Side-chain swaps in a minibinder against a Bacteroidota helix-turn-helix protein

The target, a helix-turn-helix protein or domain from Bacteroidota: MFFFNIESISEIKKDLGLLTRKMRKSAKISQDDLAVKLNLSRITIQNVEAGKNFNIDTLLLIWQHFNELDALSRFLREKIDDYDNFKSLY

The starting minibinder, 89 residues long: SFHELWEEVLLVIDTFLGERAYDYAINVGLDYRRAFRRARERGDVAEAERILQEGIAALEALLEIAREAAESPENPEEADAEFIARVSQ

Modelled complex:
Amino acid sequence: MFFFNIESISEIKKDLGLLTRKMRKSAKISQDDLAVKLNLSRITIQNVEAGKNFNIDTLLLIWQHFNELDALSRFLREKIDDYDNFKSLY
Amino acid sequence: SFHELWEEVLLVIDTFLGERAYDYAINVGLDYRRAFRRARERGDVAEAERILQEGIAALEALLEIAREAAESPENPEEADAEFIARVSQ
């Protein structure tokens, strides 16, 4: 039985969900309160936090609410620059 | 699969129980994931498979406990405490 390679995506989704839950818990608001603020359902918040299949726009909306997009944006920009600088080096 | 079962455990707990049960279920899954990764990195396919099957069984047990705790108590705090009492035995 071979299942080793399929776990990477699930692991990332799980870690994204865990981080999202920590953002909400740090702000000390309930899933219901967050859902109302973002015009989402509670089950939508639960699915993100559990790492279940979720829409990327939903994840980004929640992270924007908690002001957590800056680090992600910097990571993405750094990766983009790495690809551009490699090509432009020579 | 392991991750689908872990998701289901967490969703049941998040709906009917509380934060202590949620944290416990998170850590069970993380412990098995870490052990699985280490076995895979060593190339120990048999051990990695054993760890995966043990993790599935552990999460199945947690799901059963979570569902039973959700049925009996009148509120999430009591269900949470019942879950913790049962996993701590």

The site is mostly helical and rich in charge, with target Glu11, Lys14, Asp15, Arg21 and Lys25 lying alongside nonpolar Leu18 and Ala50. The binder meets it with helices 1 and 2. All structures and outcomes here are computed, not measured. Each mutant carries swaps in the binder and is compared with the parent, the best design so far.

Q: Glu7 rests on target Lys52, Asp14 pairs with target Arg21 and hydrogen-bonds to Gln31, and Leu52 has no steady contact. What do Glu7Asp, Asp14Gly and Leu52Met do?

A: The mutant is expected to be a weaker binder and cannot be placed confidently. Losing the Asp14 carboxylate is a plausible cause.

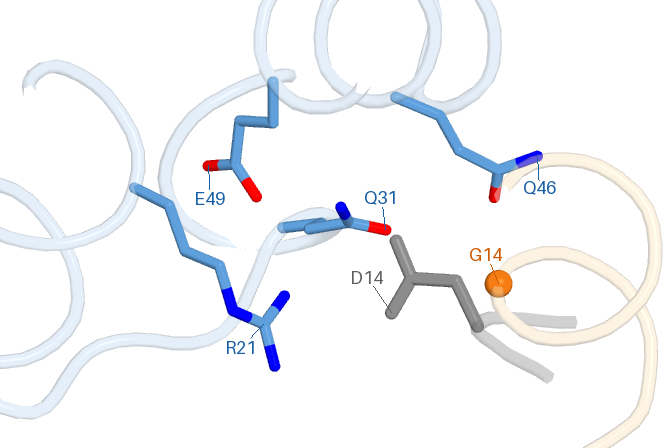
Asp14Gly, with the old side chain gray, the new residue orange, and target Arg21, Gln31, Gln46 and Glu49 blue. These views use one predicted model apiece and draw its polar contacts as dashes; a bond that most other predictions lack is treated as absent in the text.

Q: What about Glu7Asn, beside target Lys52, with Arg38Glu, outside the interface?

A: The pair is expected to enhance affinity and gives the new parent. Asn7 hydrogen-bonds to target Lys14 while Glu38 finds no partner, so the amide probably explains the gain.

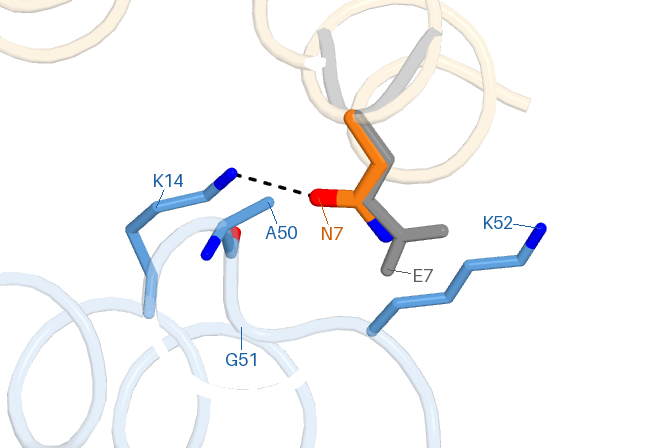
Glu7Asn with target Lys14 and Lys52.

Q: Thr15 grazes target Gln46, while Phe36 and Arg40 lie against target Phe3 and Phe4, respectively. How do Thr15His, Phe36Leu and Arg40Val fare?

A: They are predicted to be helpful together and are carried forward. His15 still grazes target Gln46, and Leu36 and Val40 only brush target Phe4, which leaves the gain unexplained.

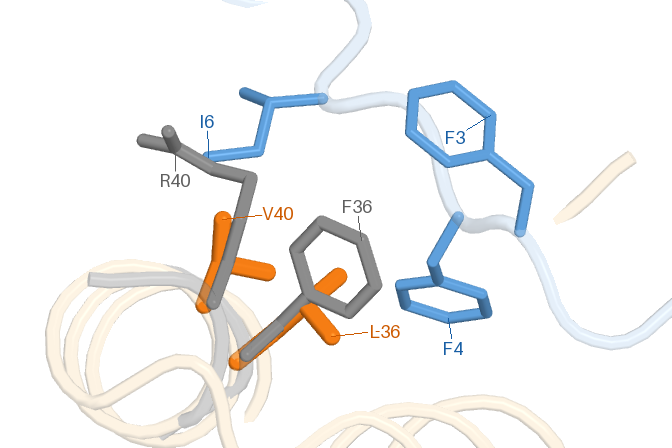
Arg40Val and Phe36Leu with target Phe3, Phe4 and Ile6.

Q: Leu11 nestles among target Gln46, Ala50 and Lys52, Ile26 meets target Leu18, and Val45 has no partner. What follows from Leu11Ser, Ile26Met and Val45Glu?

A: A much weaker binder is expected. Ser11 and Met26 make only glancing contacts, and Asp14 loses target Arg21 and Gln31, although Asp23 gains salt bridges to target Arg21 and Lys25. Serine may be too small to seat helix 1.

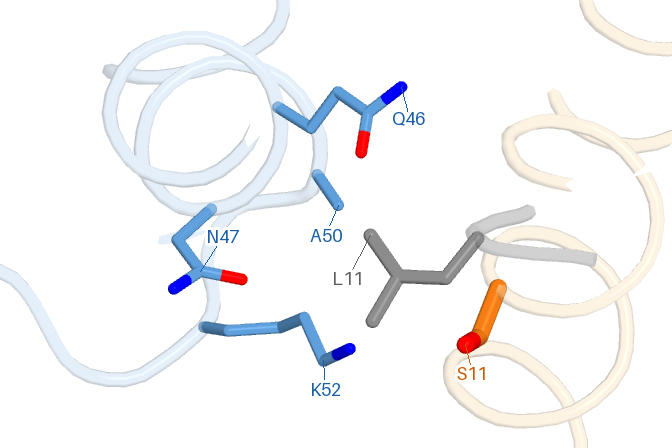
Leu11Ser with target Gln46, Ala50 and Lys52.

Q: With Ile26 against target Leu18 and Val40 brushing target Phe4, what do Ile26Ala and Val40Arg do?

A: They are predicted to be harmless but no better, so the parent stays. Arg40 has no steady contact and Ala26 hardly reaches target Leu18, but binder Leu30 now settles against that leucine, perhaps compensating.

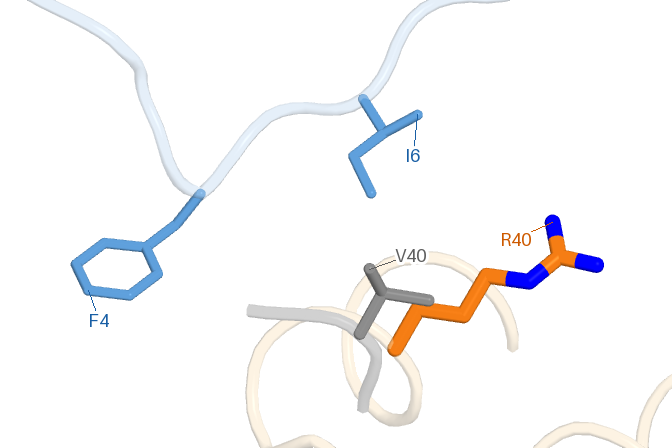
Val40Arg with target Phe4 and Ile6.

Q: Leu10 and Leu11 both touch target Ala50, and Asp14 pairs with target Arg21. What happens with Leu10Tyr, Leu11Gln and Asp14Lys?

A: They are expected to reduce affinity greatly, and no reliable pose emerges. Lysine probably repels target Arg21, while the more polar replacements for the leucines may fit poorly.

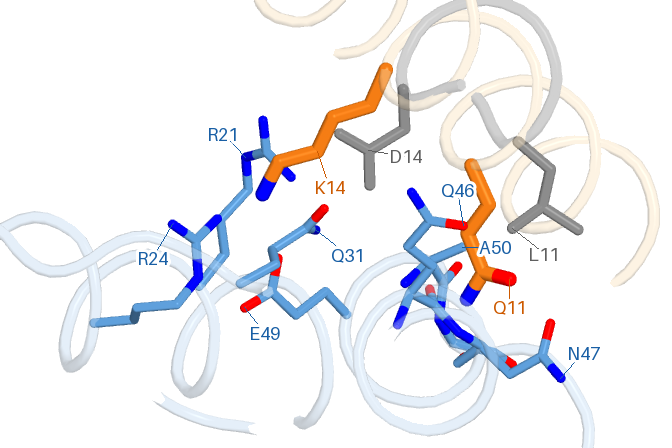
Asp14Lys and Leu11Gln laid onto the parent's pose, with target Arg21, Gln31, Gln46 and Ala50.

Q: Asn7 hydrogen-bonds to target Lys14, while loop residues Leu17 and Pro73 make no steady contact. How do Asn7Glu, Leu17Pro and Pro73Ala fare?

A: The set is predicted to be very harmful. Glu7 returns to target Lys52 without the hydrogen bond, and Asp14 stops packing against target Gln46. Pro17 may also strain the loop after helix 1.

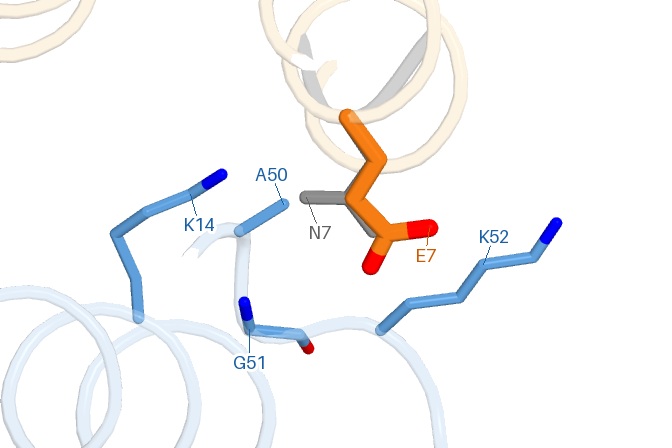
Asn7Glu with target Lys14 and Lys52.

Q: His15 grazes target Gln46, Ile26 meets target Leu18, and Val40 brushes target Phe4. What of His15Thr, Ile26Ala and Val40Arg?

A: This mutant is expected to be a stronger binder and becomes the parent. The new residues touch lightly, but Leu10 gains target Lys14, Leu30 gains target Leu18, and Tyr22 hydrogen-bonds to the backbone of target Glu49. The other two swaps were neutral without His15Thr, so threonine seems to make the difference here, perhaps by letting the helices settle.

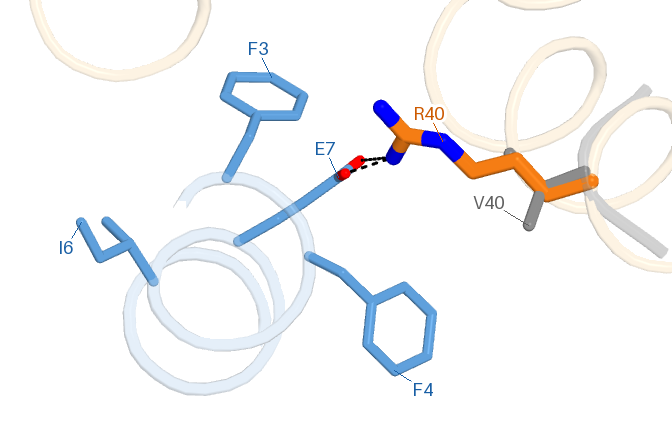
Val40Arg with target Phe4 and Glu7.

Q: Asp14 engages target Arg21 and Gln31, Leu36 now lacks a partner, and Arg40 skims target Glu7. What do Asp14Gly, Leu36Gln and Arg40Gln do?

A: They are expected to reduce affinity sharply. The binder shifts, with Gly14 making backbone hydrogen bonds to target Arg42 and Gln46, and Gln36 reaching target Phe4. These contacts apparently cannot replace the carboxylate's.

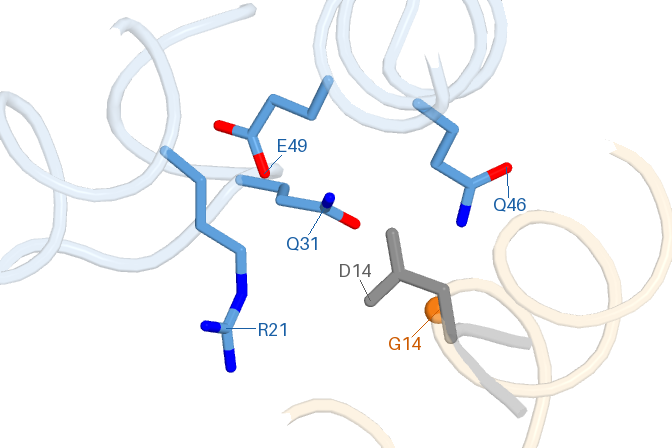
Asp14Gly with target Arg21, Gln31 and Gln46.

Q: His3 rests on target Ser10, Arg33 holds target Glu11 and Asp15, and Gln53 is off the interface. What about His3Glu, Arg33Ala and Gln53Glu?

A: The mutant is expected to be a far weaker binder, with no dependable pose. Alanine cannot form arginine's salt bridge to target Asp15, which likely contributes.

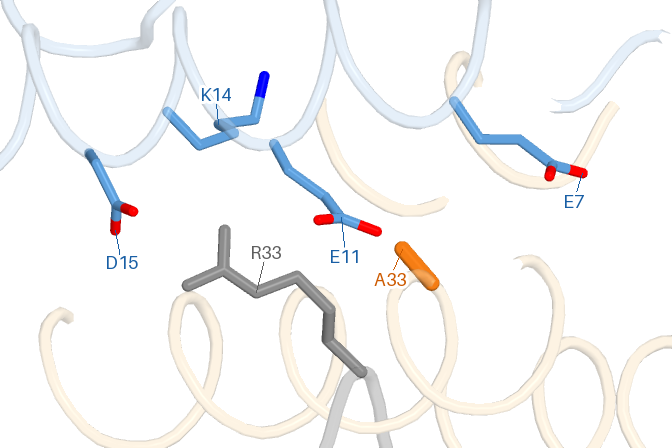
Arg33Ala with target Glu11 and Asp15.

Q: His3 and Arg33 have those same partners, and Arg40 skims target Glu7. How do His3Ser, Arg33Lys and Arg40Val fare?

A: They are predicted to be very harmful, leaving the placement uncertain. Lysine keeps the charge but may not span target Asp15 and the Glu11 backbone as arginine's broad guanidinium group does. The other swaps could share the blame.

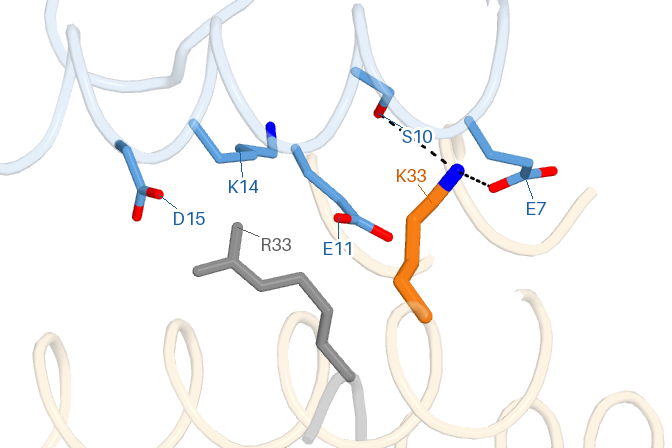
Arg33Lys with target Glu11 and Asp15.

Q: What results from His3Glu beside target Ser10, Arg40Leu near target Glu7, and Glu68Gln off the interface?

A: A weaker binder is expected. Leu40 packs against target Phe4 and Glu3 keeps target Ser10, but its carboxylate sits close to target Glu7, suggesting repulsion.

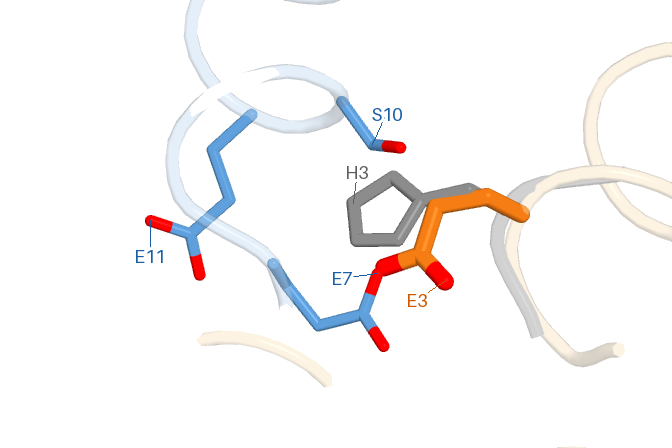
His3Glu with target Glu7, Ser10 and Glu11.

Q: Leu30 covers target Leu18, Arg33 pairs with target Asp15, and Arg40 skims target Glu7. What do Leu30Ala, Arg33Lys and Arg40Lys do?

A: They are expected to reduce affinity greatly, and no pose is convincing. With position 26 already alanine, trimming Leu30 probably uncovers target Leu18, though Lys33 may also be costly.

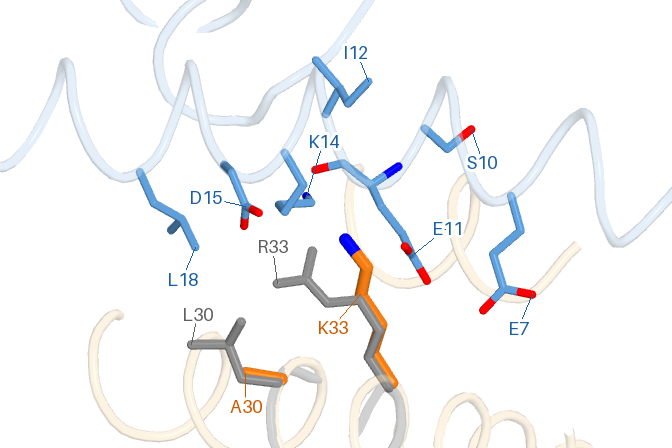
Arg33Lys and Leu30Ala laid onto the parent's pose, with target Glu11, Asp15 and Leu18.

Q: Asp14 and Tyr22 both contact target Arg21, and Tyr22 also bonds to the backbone of target Glu49. What about Asp14Ala with Tyr22Leu?

A: The pair is predicted to be very harmful, and the complex cannot be modelled confidently. Removing both the carboxylate and the phenol likely dismantles this polar network.

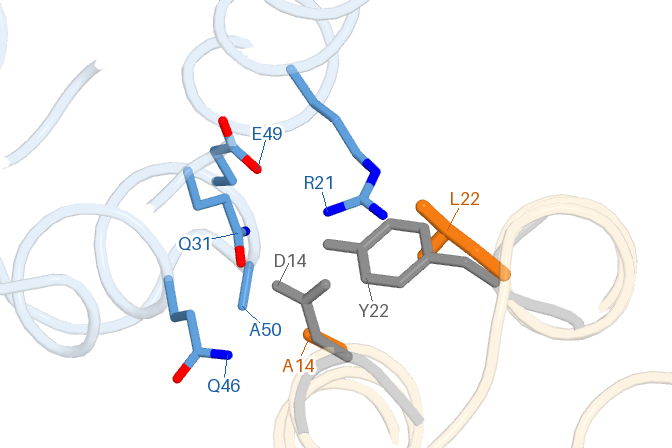
Asp14Ala and Tyr22Leu laid onto the parent's pose, with target Arg21, Gln31 and Glu49.

Q: Glu19 bridges target Arg21 and Lys25, Arg33 pairs with target Asp15, and Leu36 lacks a partner. How do Glu19Phe, Arg33Tyr and Leu36Tyr fare?

A: This is expected to be a much weaker binder, with no trustworthy pose. Uncharged rings cannot keep the salt bridges, which probably anchor helix 2.

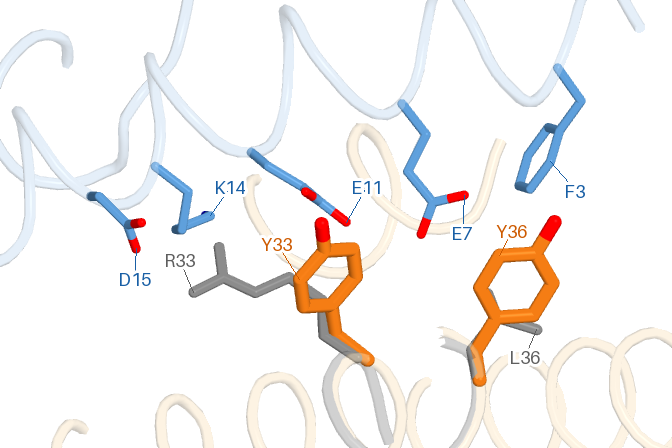
Arg33Tyr and Leu36Tyr laid onto the parent's pose, with target Phe3, Glu11 and Asp15.

Q: Leu36, Glu41 and Pro73 make no steady contact with the target. What do Leu36Phe, Glu41Lys and Pro73Ala do?

A: They are predicted to be very harmful. The replacements make no steady contact either, yet Leu10 loses target Lys14, and Tyr22 and Arg33 lose their hydrogen bonds to the target backbone. The effect appears indirect, and its cause is unclear.

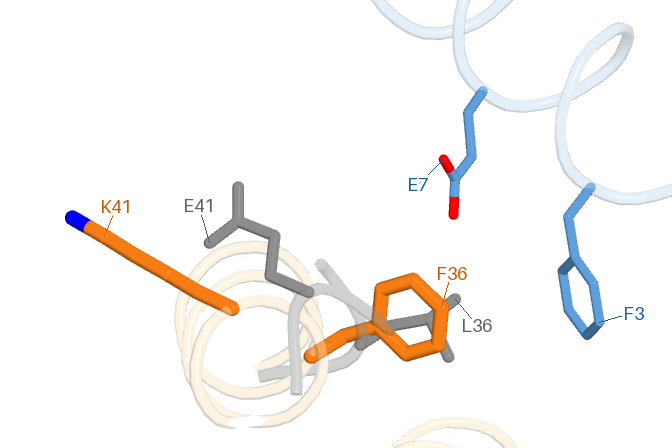
Leu36Phe and Glu41Lys with target Phe3 and Glu7.

Q: Leu10 lies against target Lys14, and Leu11 against target Gln46 and Ala50. What follows from Leu10Phe and Leu11Gln?

A: The swaps are expected to reduce affinity sharply, and the binder has no reliable placement. Phenylalanine may crowd the interface, and polar glutamine may substitute poorly for leucine.

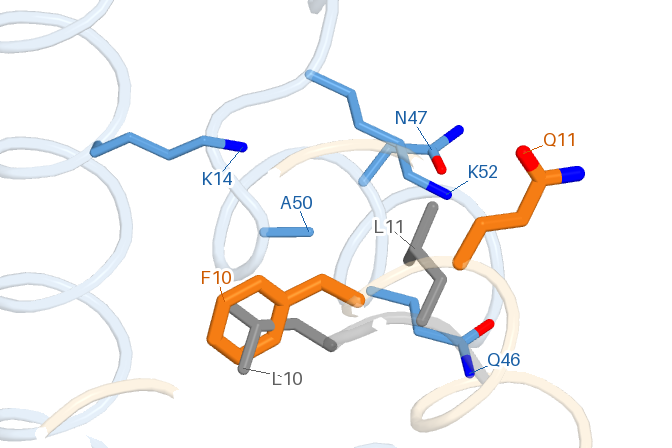
Leu11Gln and Leu10Phe with target Lys14, Gln46 and Ala50.

The best design is the eighth mutant, which is expected to be a much stronger binder than the start and has a confidently modelled interface. Its net swaps are Glu7Asn, Ile26Ala, Phe36Leu and Arg38Glu.

Its sequence: SFHELWNEVLLVIDTFLGERAYDYAANVGLDYRRALREARERGDVAEAERILQEGIAALEALLEIAREAAESPENPEEADAEFIARVSQ

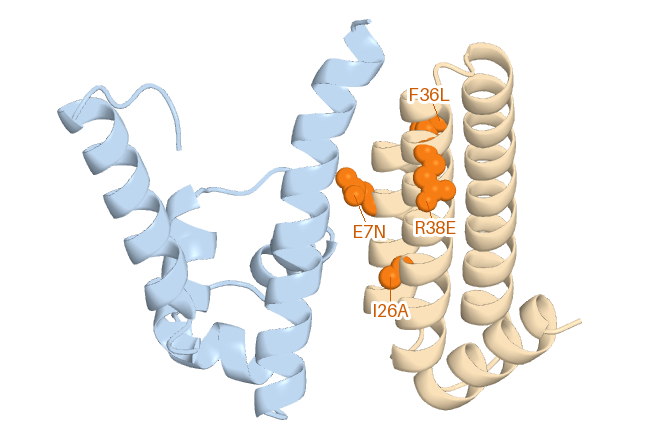
The final complex, target pale blue and binder pale orange, with side chains that differ from the start as orange spheres.

On binder helix 1, the predictions favor aspartate at 14 for target Arg21 and Gln31, asparagine at 7 for target Lys14, and leucines at 10 and 11 for packing. His3 and Trp6 rest on target Ser10 and Lys14, though Trp6 is never varied. On helix 2, they favor an acid at 19 for target Arg21 and Lys25, tyrosine at 22 for target Arg21 and Glu49, leucine at 30 over target Leu18, and arginine at 33 for target Glu11 and Asp15. Position 26 can be small when Leu30 is present.

The predictions disfavor removing or reversing the charge at 14, polar residues at 11, an acid at 3, and replacing Arg33, even with lysine. These preferences are inferred from swaps made in groups, and positions outside the interface cannot be assumed free to change.